# Editing a minibinder against methylmalonyl-CoA epimerase

A histidine sat on a loop of the target, with a leucine for a neighbor and an arginine and a lysine close by. Together they offered a binder hydrogen bonding, a greasy surface and positive charge. The target was mitochondrial methylmalonyl-CoA epimerase from Protostomia, possibly just one domain of it, and the binder was an 85-residue miniprotein.

Target sequence: MLGKLNHVAIACSDLDKTAKFYRDLGVKVSETVPLPEHGVYTVFVNFGNTKIELLKPYGDKSPIEGFLKKNKDGGIHHVCIEVPKIEEAMKKVKEMGVRTLTETTKIGAHGKPVVFLHPKDCGGVLVELEQE

Starting binder: GNLVKRLYSYFYELNSVDEEKTRKAVEKRVKGLGFDVDSVDVDMLGDYPSVLSVDVNLIRDEDESEEEIEEIREKIKKVVEEVLQ

A model of the two together, with the target as the first chain:
């Protein structure tokens, strides 16, 4: 069983400009936070029922550089869906023939267990499952 | 029998890789082993952890045995790992 949509992550060619766009629309927009261990700068745009996570590369070896080379103006990088019991969710998706990018969960940016699903098995979108 | 596309997928927890250089090197070496390569796709995926995805599609005989498929999987795995080292 899936929970709620935690966030939609957008890789930005210009993080500050995109953050300003949402701020000018009156949405609650966080400060820019560097996450060096994840290779990104991040900004959250909070809609109350979910959030948008804006991403920009941090450092020389950011995981989103490849995405931005293919999508030079930016775009949706992944969606994050909460799950009540991530080990059960992993077992279920594997039974459906969906590839997980890691064999076991990892601790994500929010301190919760996560796993990414292969976009070719999810309609072309990188899906992150996050333990509630 | 008929020819099919057969996908071999490999995942590695890596922080950064030159995707196009890796794609070209894997494609060249896999062709050098005598395989009919349909495509090689190399993508840095994930957010944390960062995961390199390497997909190698071969044109194969539909009638291949599971043993043949696993032999090829290991041969391509070794190529990919040599390119990544």
């Amino acid at each position: 069983m899936l929970g709620k949509l935690n966030h939609v992550a957008i890789a930005c060619s210009d993080l500050d400009k995109t953050a300003k766009f949402y701020r000018d629309l009156g949405v609650k927009v966080s400060e820019t936070v560097p996450l060096p261990e994840h290779g990104v700068y991040t900004v959250f745009v909070n809609f109350g029922n979910t959030k948008i996570e804006l991403l920009k590369p941090y450092g020389d070896k950011s995981p989103i550089e490849g995405f931005l080379k293919k999508n030079k103006d930016g775009g949706i990088h992944h969606v994050c869906i909460e799950v009540p019991k991530i080990e059960e969710a992993m077992k279920k998706v594997k039974e459906m023939g969906v590839r997980t990018l890691t064999e076991t969960t990892k601790i994500g940016a929010h301190g919760k267990p996560v796993v990414f699903l292969h976009p070719k098995d999810c309609g072309g979108v990188l899906v992150e499952l996050e333990q509630e | 029998g008929n020819l099919v596309k057969r996908l071999y997928s490999y995942f590695y927890e890596l922080n950064s890789v030159d995707e196009e250089k890796t794609r070209k090197a894997v494609e060249k070496r896999v062709k050098g082993l005598g395989f009919d390569v349909d495509s090689v796709d190399v993508d840095m995926l994930g957010d944390y952890p960062s995961v390199l995805s390497v997909d190698v599609n071969l044109i194969r005989d539909e009638d291949e045995s599971e043993e043949e498929i696993e032999e090829i999987r290991e041969k391509i795995k070794k190529v990919v790992e040599e390119v990544l080292q």

Every structure and every verdict on binding here came from computation, not experiment. A script chose the edits, and each mutant was built on and compared with the incumbent, the best design so far.

## Met44 to Asp

Binder Met44, on the second strand, had no steady contact with the target. Replacing it with Asp was predicted to be deleterious, and the complex could no longer be modelled with confidence. The contacts did not explain this, though Met44 may have supported the binder's own fold.

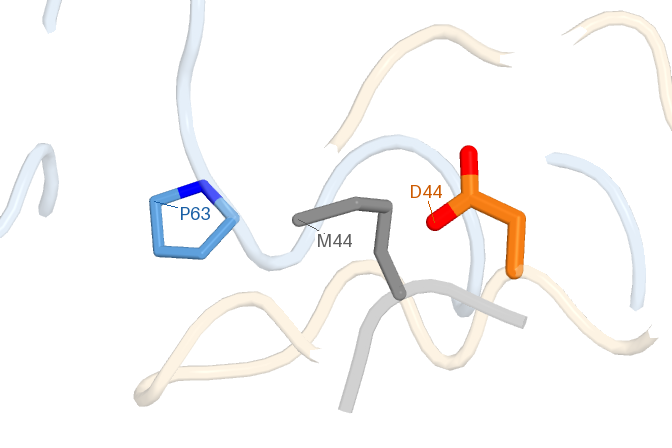
Met44 to Asp near target Pro63, with the old side chain gray, the new one orange and target residues blue. These views use one predicted model apiece and draw its polar contacts as dashes; some don't hold up in repeat predictions, and the text doesn't count them.

## Glu13 to Ala, Asn15 to Ser

Binder Glu13 formed a salt bridge with target Lys106, while Asn15 only grazed target Lys61. The mutant was inferior by the score and had no reliable pose. Losing the salt bridge was a plausible cause, but the two edits could not be separated.

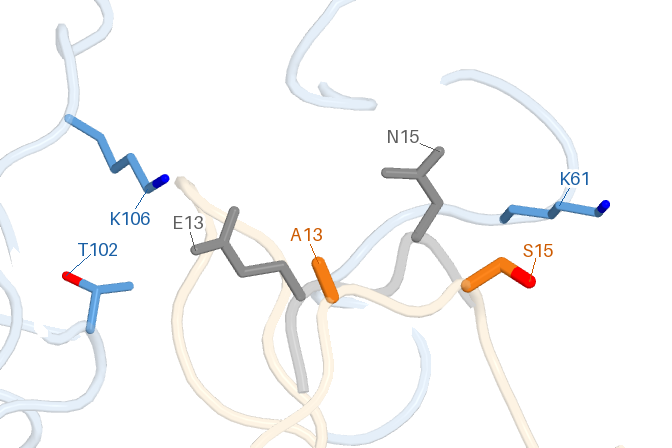
Glu13 to Ala and Asn15 to Ser, with target Lys61, Thr102 and Lys106.

## Glu13 to Gln

This edit changed the partner of target Lys106 on its own. Predicted affinity fell, and the binder's placement again became uncertain. Gln has nearly the shape of Glu but is neutral, which suggested that the charge mattered.

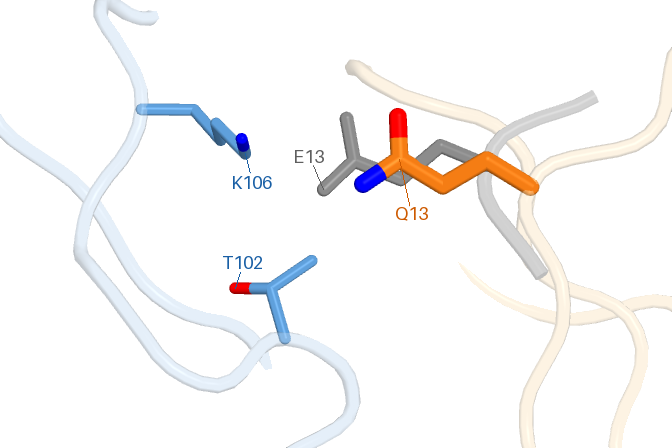
Glu13 to Gln, with target Thr102 and Lys106.

## Phe11 to His, Asp47 to Ile

Binder Phe11 lay against target Arg99, Leu101 and His118, and Asp47, in a loop, rested on target His78 and Phe116. The pair was predicted to be beneficial, and this mutant became the incumbent.

His11 still touched Arg99 and Leu101 and added a hydrogen bond to the backbone of target Thr100. Ile47 settled against target Pro63, Ile64 and His77, where a hydrocarbon side chain probably fitted better than a carboxylate, which is costly to strip of water. Either edit, or both, could have supplied the gain.

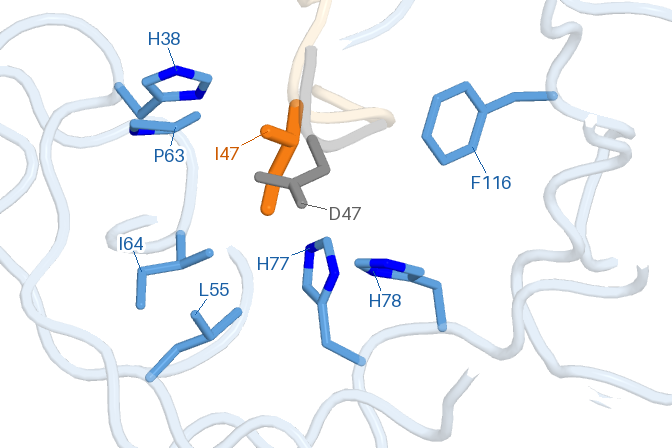
Asp47 to Ile, with target His38, Leu55, Pro63, Ile64, His77, His78 and Phe116.

## Tyr48 to Ala

The ring of binder Tyr48, in the same loop, leaned on target His38. Predicted affinity rose without it, and the edit was kept. Ala48 retained His38 and also reached target Gly108 and Ala109, while binder Pro49 traded target Thr102 for Phe116. A small side chain seemed to let the loop sit closer.

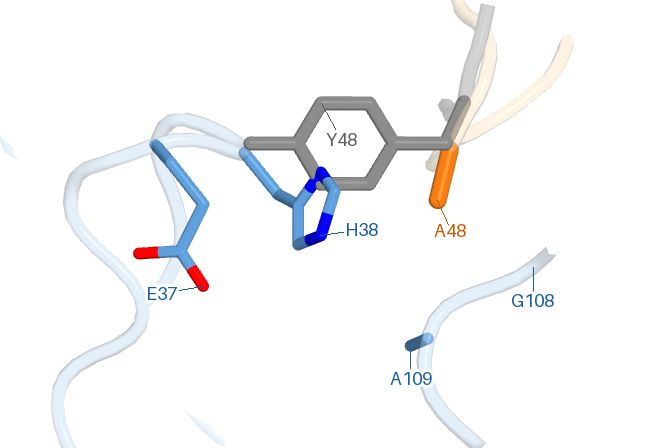
Tyr48 to Ala, with target Glu37, His38, Gly108 and Ala109.

## Ser9 to Leu, Leu45 to Arg

Binder Ser9 made a hydrogen bond to target Arg99, and Leu45 nestled among target Leu101, His118 and Pro119. By the score, this mutant was inferior to the incumbent.

Leu9 touched Arg99 and His118 but could not replace the hydrogen bond, and Arg45 exchanged His118 for target Leu126. The links from binder Ser53 to His118 and from binder Asp55 to Arg99 also disappeared. A charge on a largely nonpolar patch may have hurt, though either edit could have contributed.

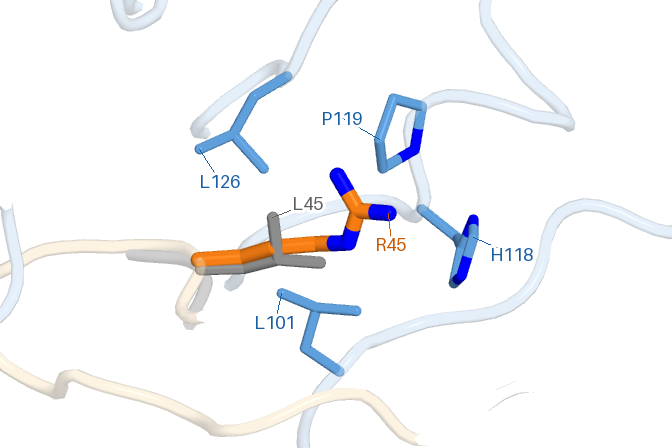
Leu45 to Arg, with target Leu101, His118, Pro119 and Leu126.

## Ser53 to Phe

On the binder's third strand, Ser53 was hydrogen-bonded to target His118. Predicted affinity fell sharply with Phe, and no credible pose emerged. The ring removed the hydroxyl and was probably too large for the space between the proteins.

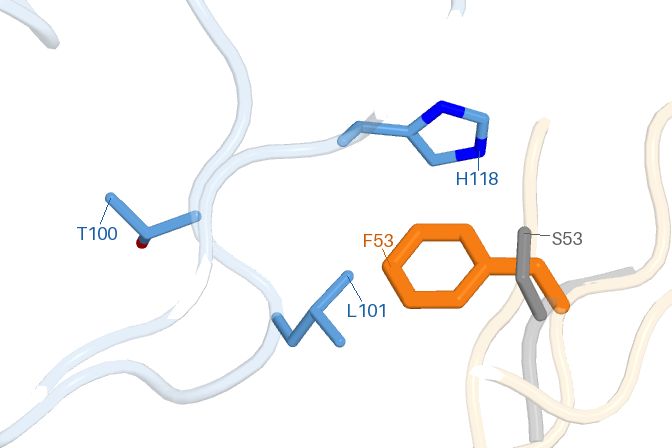
Ser53 to Phe, with target Thr100, Leu101 and His118.

## Asp43 to Glu

Binder Asp43 paired with Lys70 on a target helix. Lengthening it was predicted to be neutral, so the incumbent stayed. Glu43 made the same salt bridge, presumably because the flexible lysine could accommodate either reach.

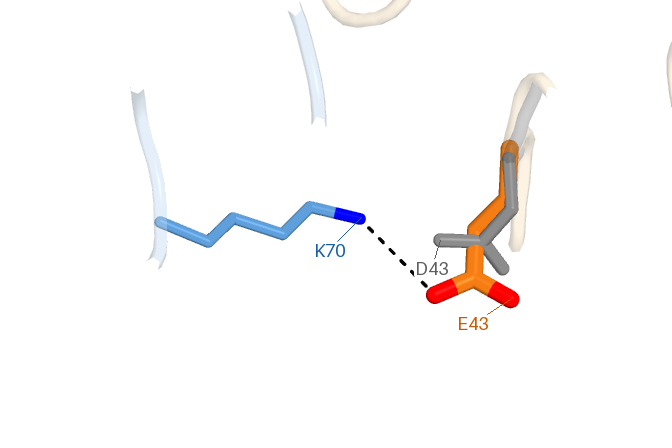
Asp43 to Glu, with target Lys70.

## Asn15 to Leu

Binder Asn15 brushed the target loop at Lys61, Ser62 and Pro63. The Leu mutant was superior by the score and took over as incumbent.

Leu15 packed against target His38, Lys61 and Pro63. Binder Met44 now met Pro63 too, and binder Ile47 gained target Leu55. The two rings and the lysine's hydrocarbon stem likely suited leucine better than a polar amide.

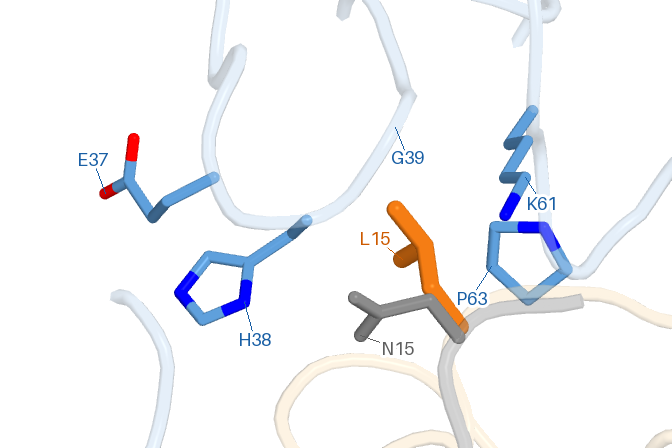
Asn15 to Leu, with target Glu37, His38, Gly39, Lys61 and Pro63.

## Leu14 to Met, Val42 to Ala

Binder Leu14 had no lasting target contact, and Val42 only skimmed target Lys70. Predicted affinity rose, and both edits were carried forward. Neither new residue touched the target consistently, so the contacts left this gain unexplained.

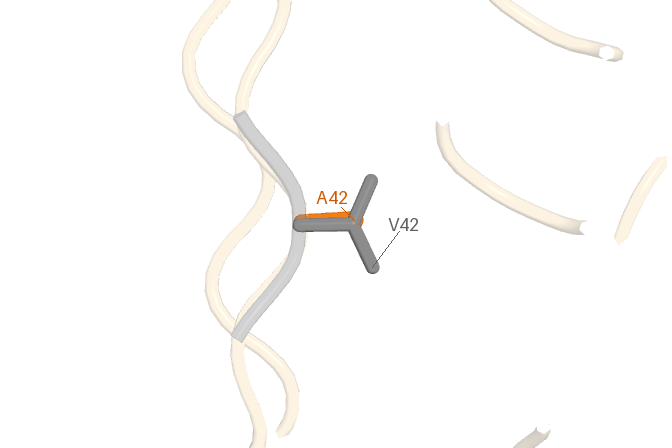
Val42 to Ala, with no target residue close enough to draw.

## Ser16 to Glu, Ser50 to Asn

Binder Ser16 rested on target Lys61 and Ser62, and Ser50 on target Pro63. Together the edits were predicted to be strongly deleterious.

Asn50 kept Pro63, but Glu16 found no steady partner despite the nearby lysine. Binder Leu15 lost target His38, binder Leu45 lost target His118, and binder Ile47 shifted toward target Leu101 and Phe116. One or both larger side chains may have displaced the binder.

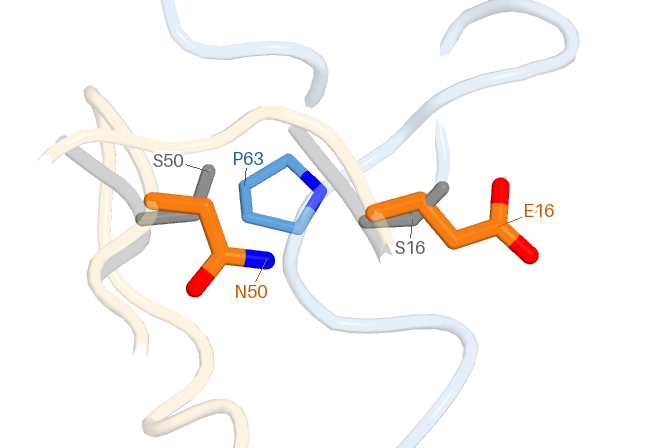
Ser16 to Glu and Ser50 to Asn near target Pro63, with the old binder laid onto the new pose.

## Leu45 to Lys

Binder Leu45, seated on target Leu101, His118 and Pro119, was now edited alone. Lys lowered predicted affinity.

Like Arg, it swapped His118 for target Leu126. Binder Ser9 and Asp55 lost their bonds to target Arg99, and binder His11 lost its hydrogen bond to target Thr100. Both results suggested that this patch preferred a compact hydrophobe to a long cation.

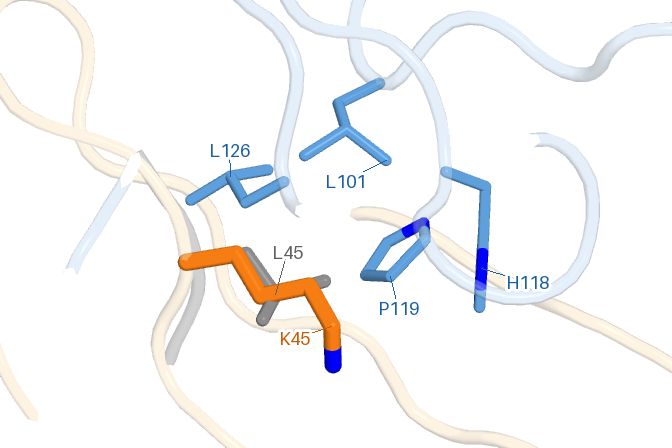
Leu45 to Lys, with target Leu101, His118, Pro119 and Leu126.

## Val51 to Leu, Ser53 to His

Binder Val51 touched target Leu101, close to the hydrogen bond between binder Ser53 and target His118. The mutant proved far inferior by the score.

Leu51 extended to target Thr102, and His53 pressed on Leu101 and His118 without the hydrogen bond. Binder Ser9 and His11 lost theirs as well. Crowding at position 53 would fit the Phe result, although Leu51 may have shared the blame.

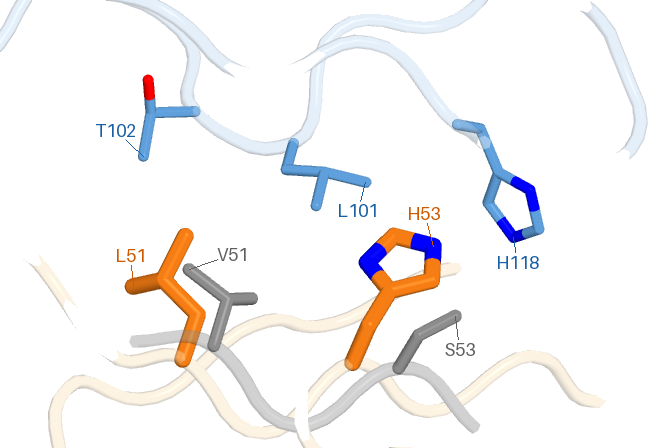
Val51 to Leu and Ser53 to His, with target Leu101, Thr102 and His118.

## Ala48 to Met, Ser50 to Leu

Binder Ala48 was tucked against target His38, Gly108 and Ala109, with Ser50 on target Pro63. This pair brought a steep fall in predicted affinity.

Leu50 stayed on Pro63, but Met48 kept only His38, as Tyr had. The salt bridge from binder Asp43 to target Lys70 also broke. Bulk at position 48 again appeared to hold the loop away, though Leu50 was not tested separately.

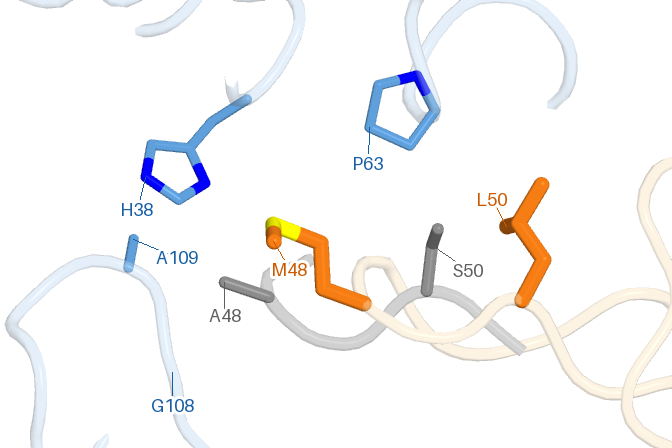
Ala48 to Met and Ser50 to Leu, with target His38, Pro63, Gly108 and Ala109.

## Pro49 to Trp

Binder Pro49 sat against target Lys106 and Phe116. Trp was predicted to be highly deleterious, leaving no trustworthy model of the complex. It added considerable bulk and removed proline's restraint on the backbone, either of which might have unsettled the loop.

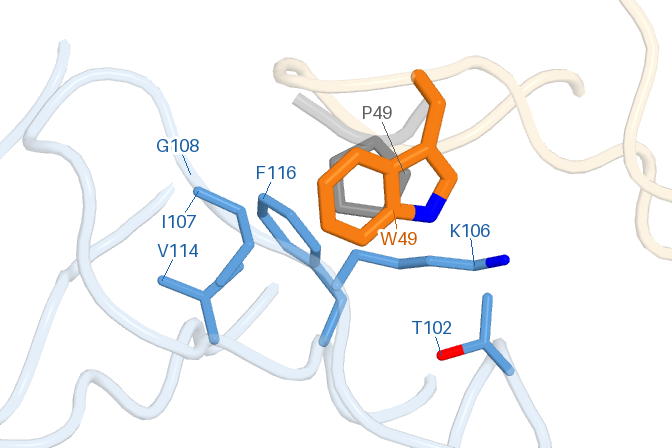
Pro49 to Trp, with target Thr102, Lys106, Ile107, Gly108, Val114 and Phe116.

## Leu15 to Asn

This edit restored the starting residue where binder Leu15 contacted target His38, Lys61 and Pro63. Predicted affinity fell. Asn15 made only glancing contact with target Glu37, Lys61, Ser62 and Pro63, supporting the idea that nonpolar packing was useful here.

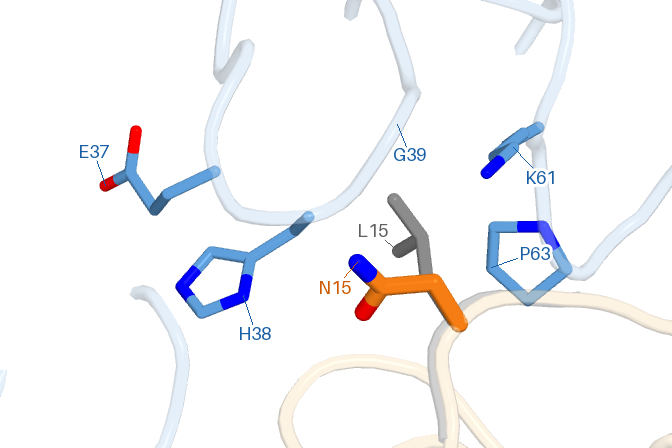
Leu15 to Asn, with target Glu37, His38, Gly39, Lys61 and Pro63.

## Glu13 to Asp, Gly46 to Ala

Binder Glu13 touched target Thr102 as well as bridging to Lys106. Binder Gly46 lightly contacted target Pro63, His77, Leu101, Phe116 and Leu126. The score placed this mutant far below the incumbent.

Asp13 kept the salt bridge but lost Thr102, and Ala46 packed on Phe116. Binder His11 lost its bond to target Thr100, and binder Ile47 left target Leu55. The shorter acid, the loss of glycine's flexibility, or both could have been responsible.

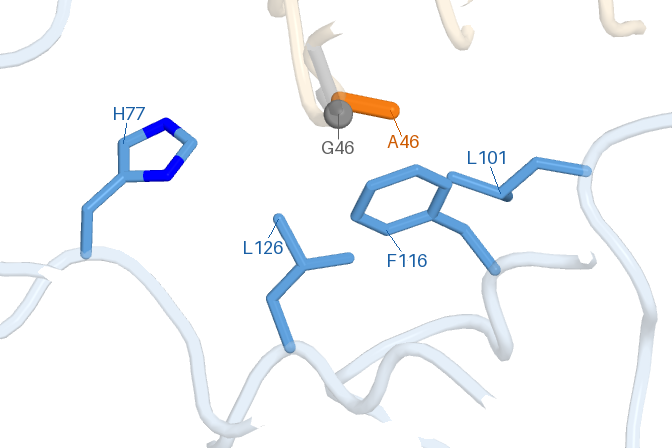
Gly46 to Ala, with target His77, Leu101, Phe116 and Leu126.

## The resulting design

The best design was the mutant that introduced Leu14 to Met and Val42 to Ala. It also carried Phe11 to His, Asp47 to Ile, Tyr48 to Ala and Asn15 to Leu. It was far superior to the start by the score, and its interface was predicted with confidence.

Final binder: GNLVKRLYSYHYEMLSVDEEKTRKAVEKRVKGLGFDVDSVDADMLGIAPSVLSVDVNLIRDEDESEEEIEEIREKIKKVVEEVLQ

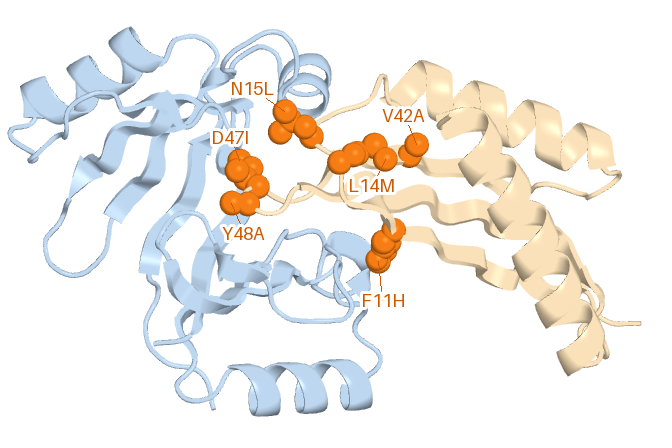
The final complex, with the target pale blue, the binder pale orange and side chains that differ from the start as orange spheres.

## What this target wants

The predictions favored hydrophobic side chains at a few well-matched sites. Binder Leu45 lay on target Leu101, His118 and Pro119, and binder Leu15 on target His38, Lys61 and Pro63. Binder Ile47, which arrived only in a paired edit, ended up against target Val40, Leu55, Ile64 and His77.

They also favored acids facing the target's basic residues, most clearly binder Glu13 opposite Lys106. Either Asp or Glu at binder position 43 served target Lys70, while the unedited Glu19, Asp41 and Asp55 paired with target Lys70, Lys120 and Arg99. Hydrogen bonds ran from binder Ser9 to target Arg99, from His11 to the backbone of target Thr100 and Leu101, and from Ser53 to target His118.

Elsewhere the predictions preferred compact binder residues: Ala48, Pro49 and Ser53, and, on the weaker evidence of paired edits, Ser16, Gly46, Ser50 and Val51. They argued against bulk at positions 48, 49 and 53, a neutral residue at 13, Asp at 44 and a positive charge at 45.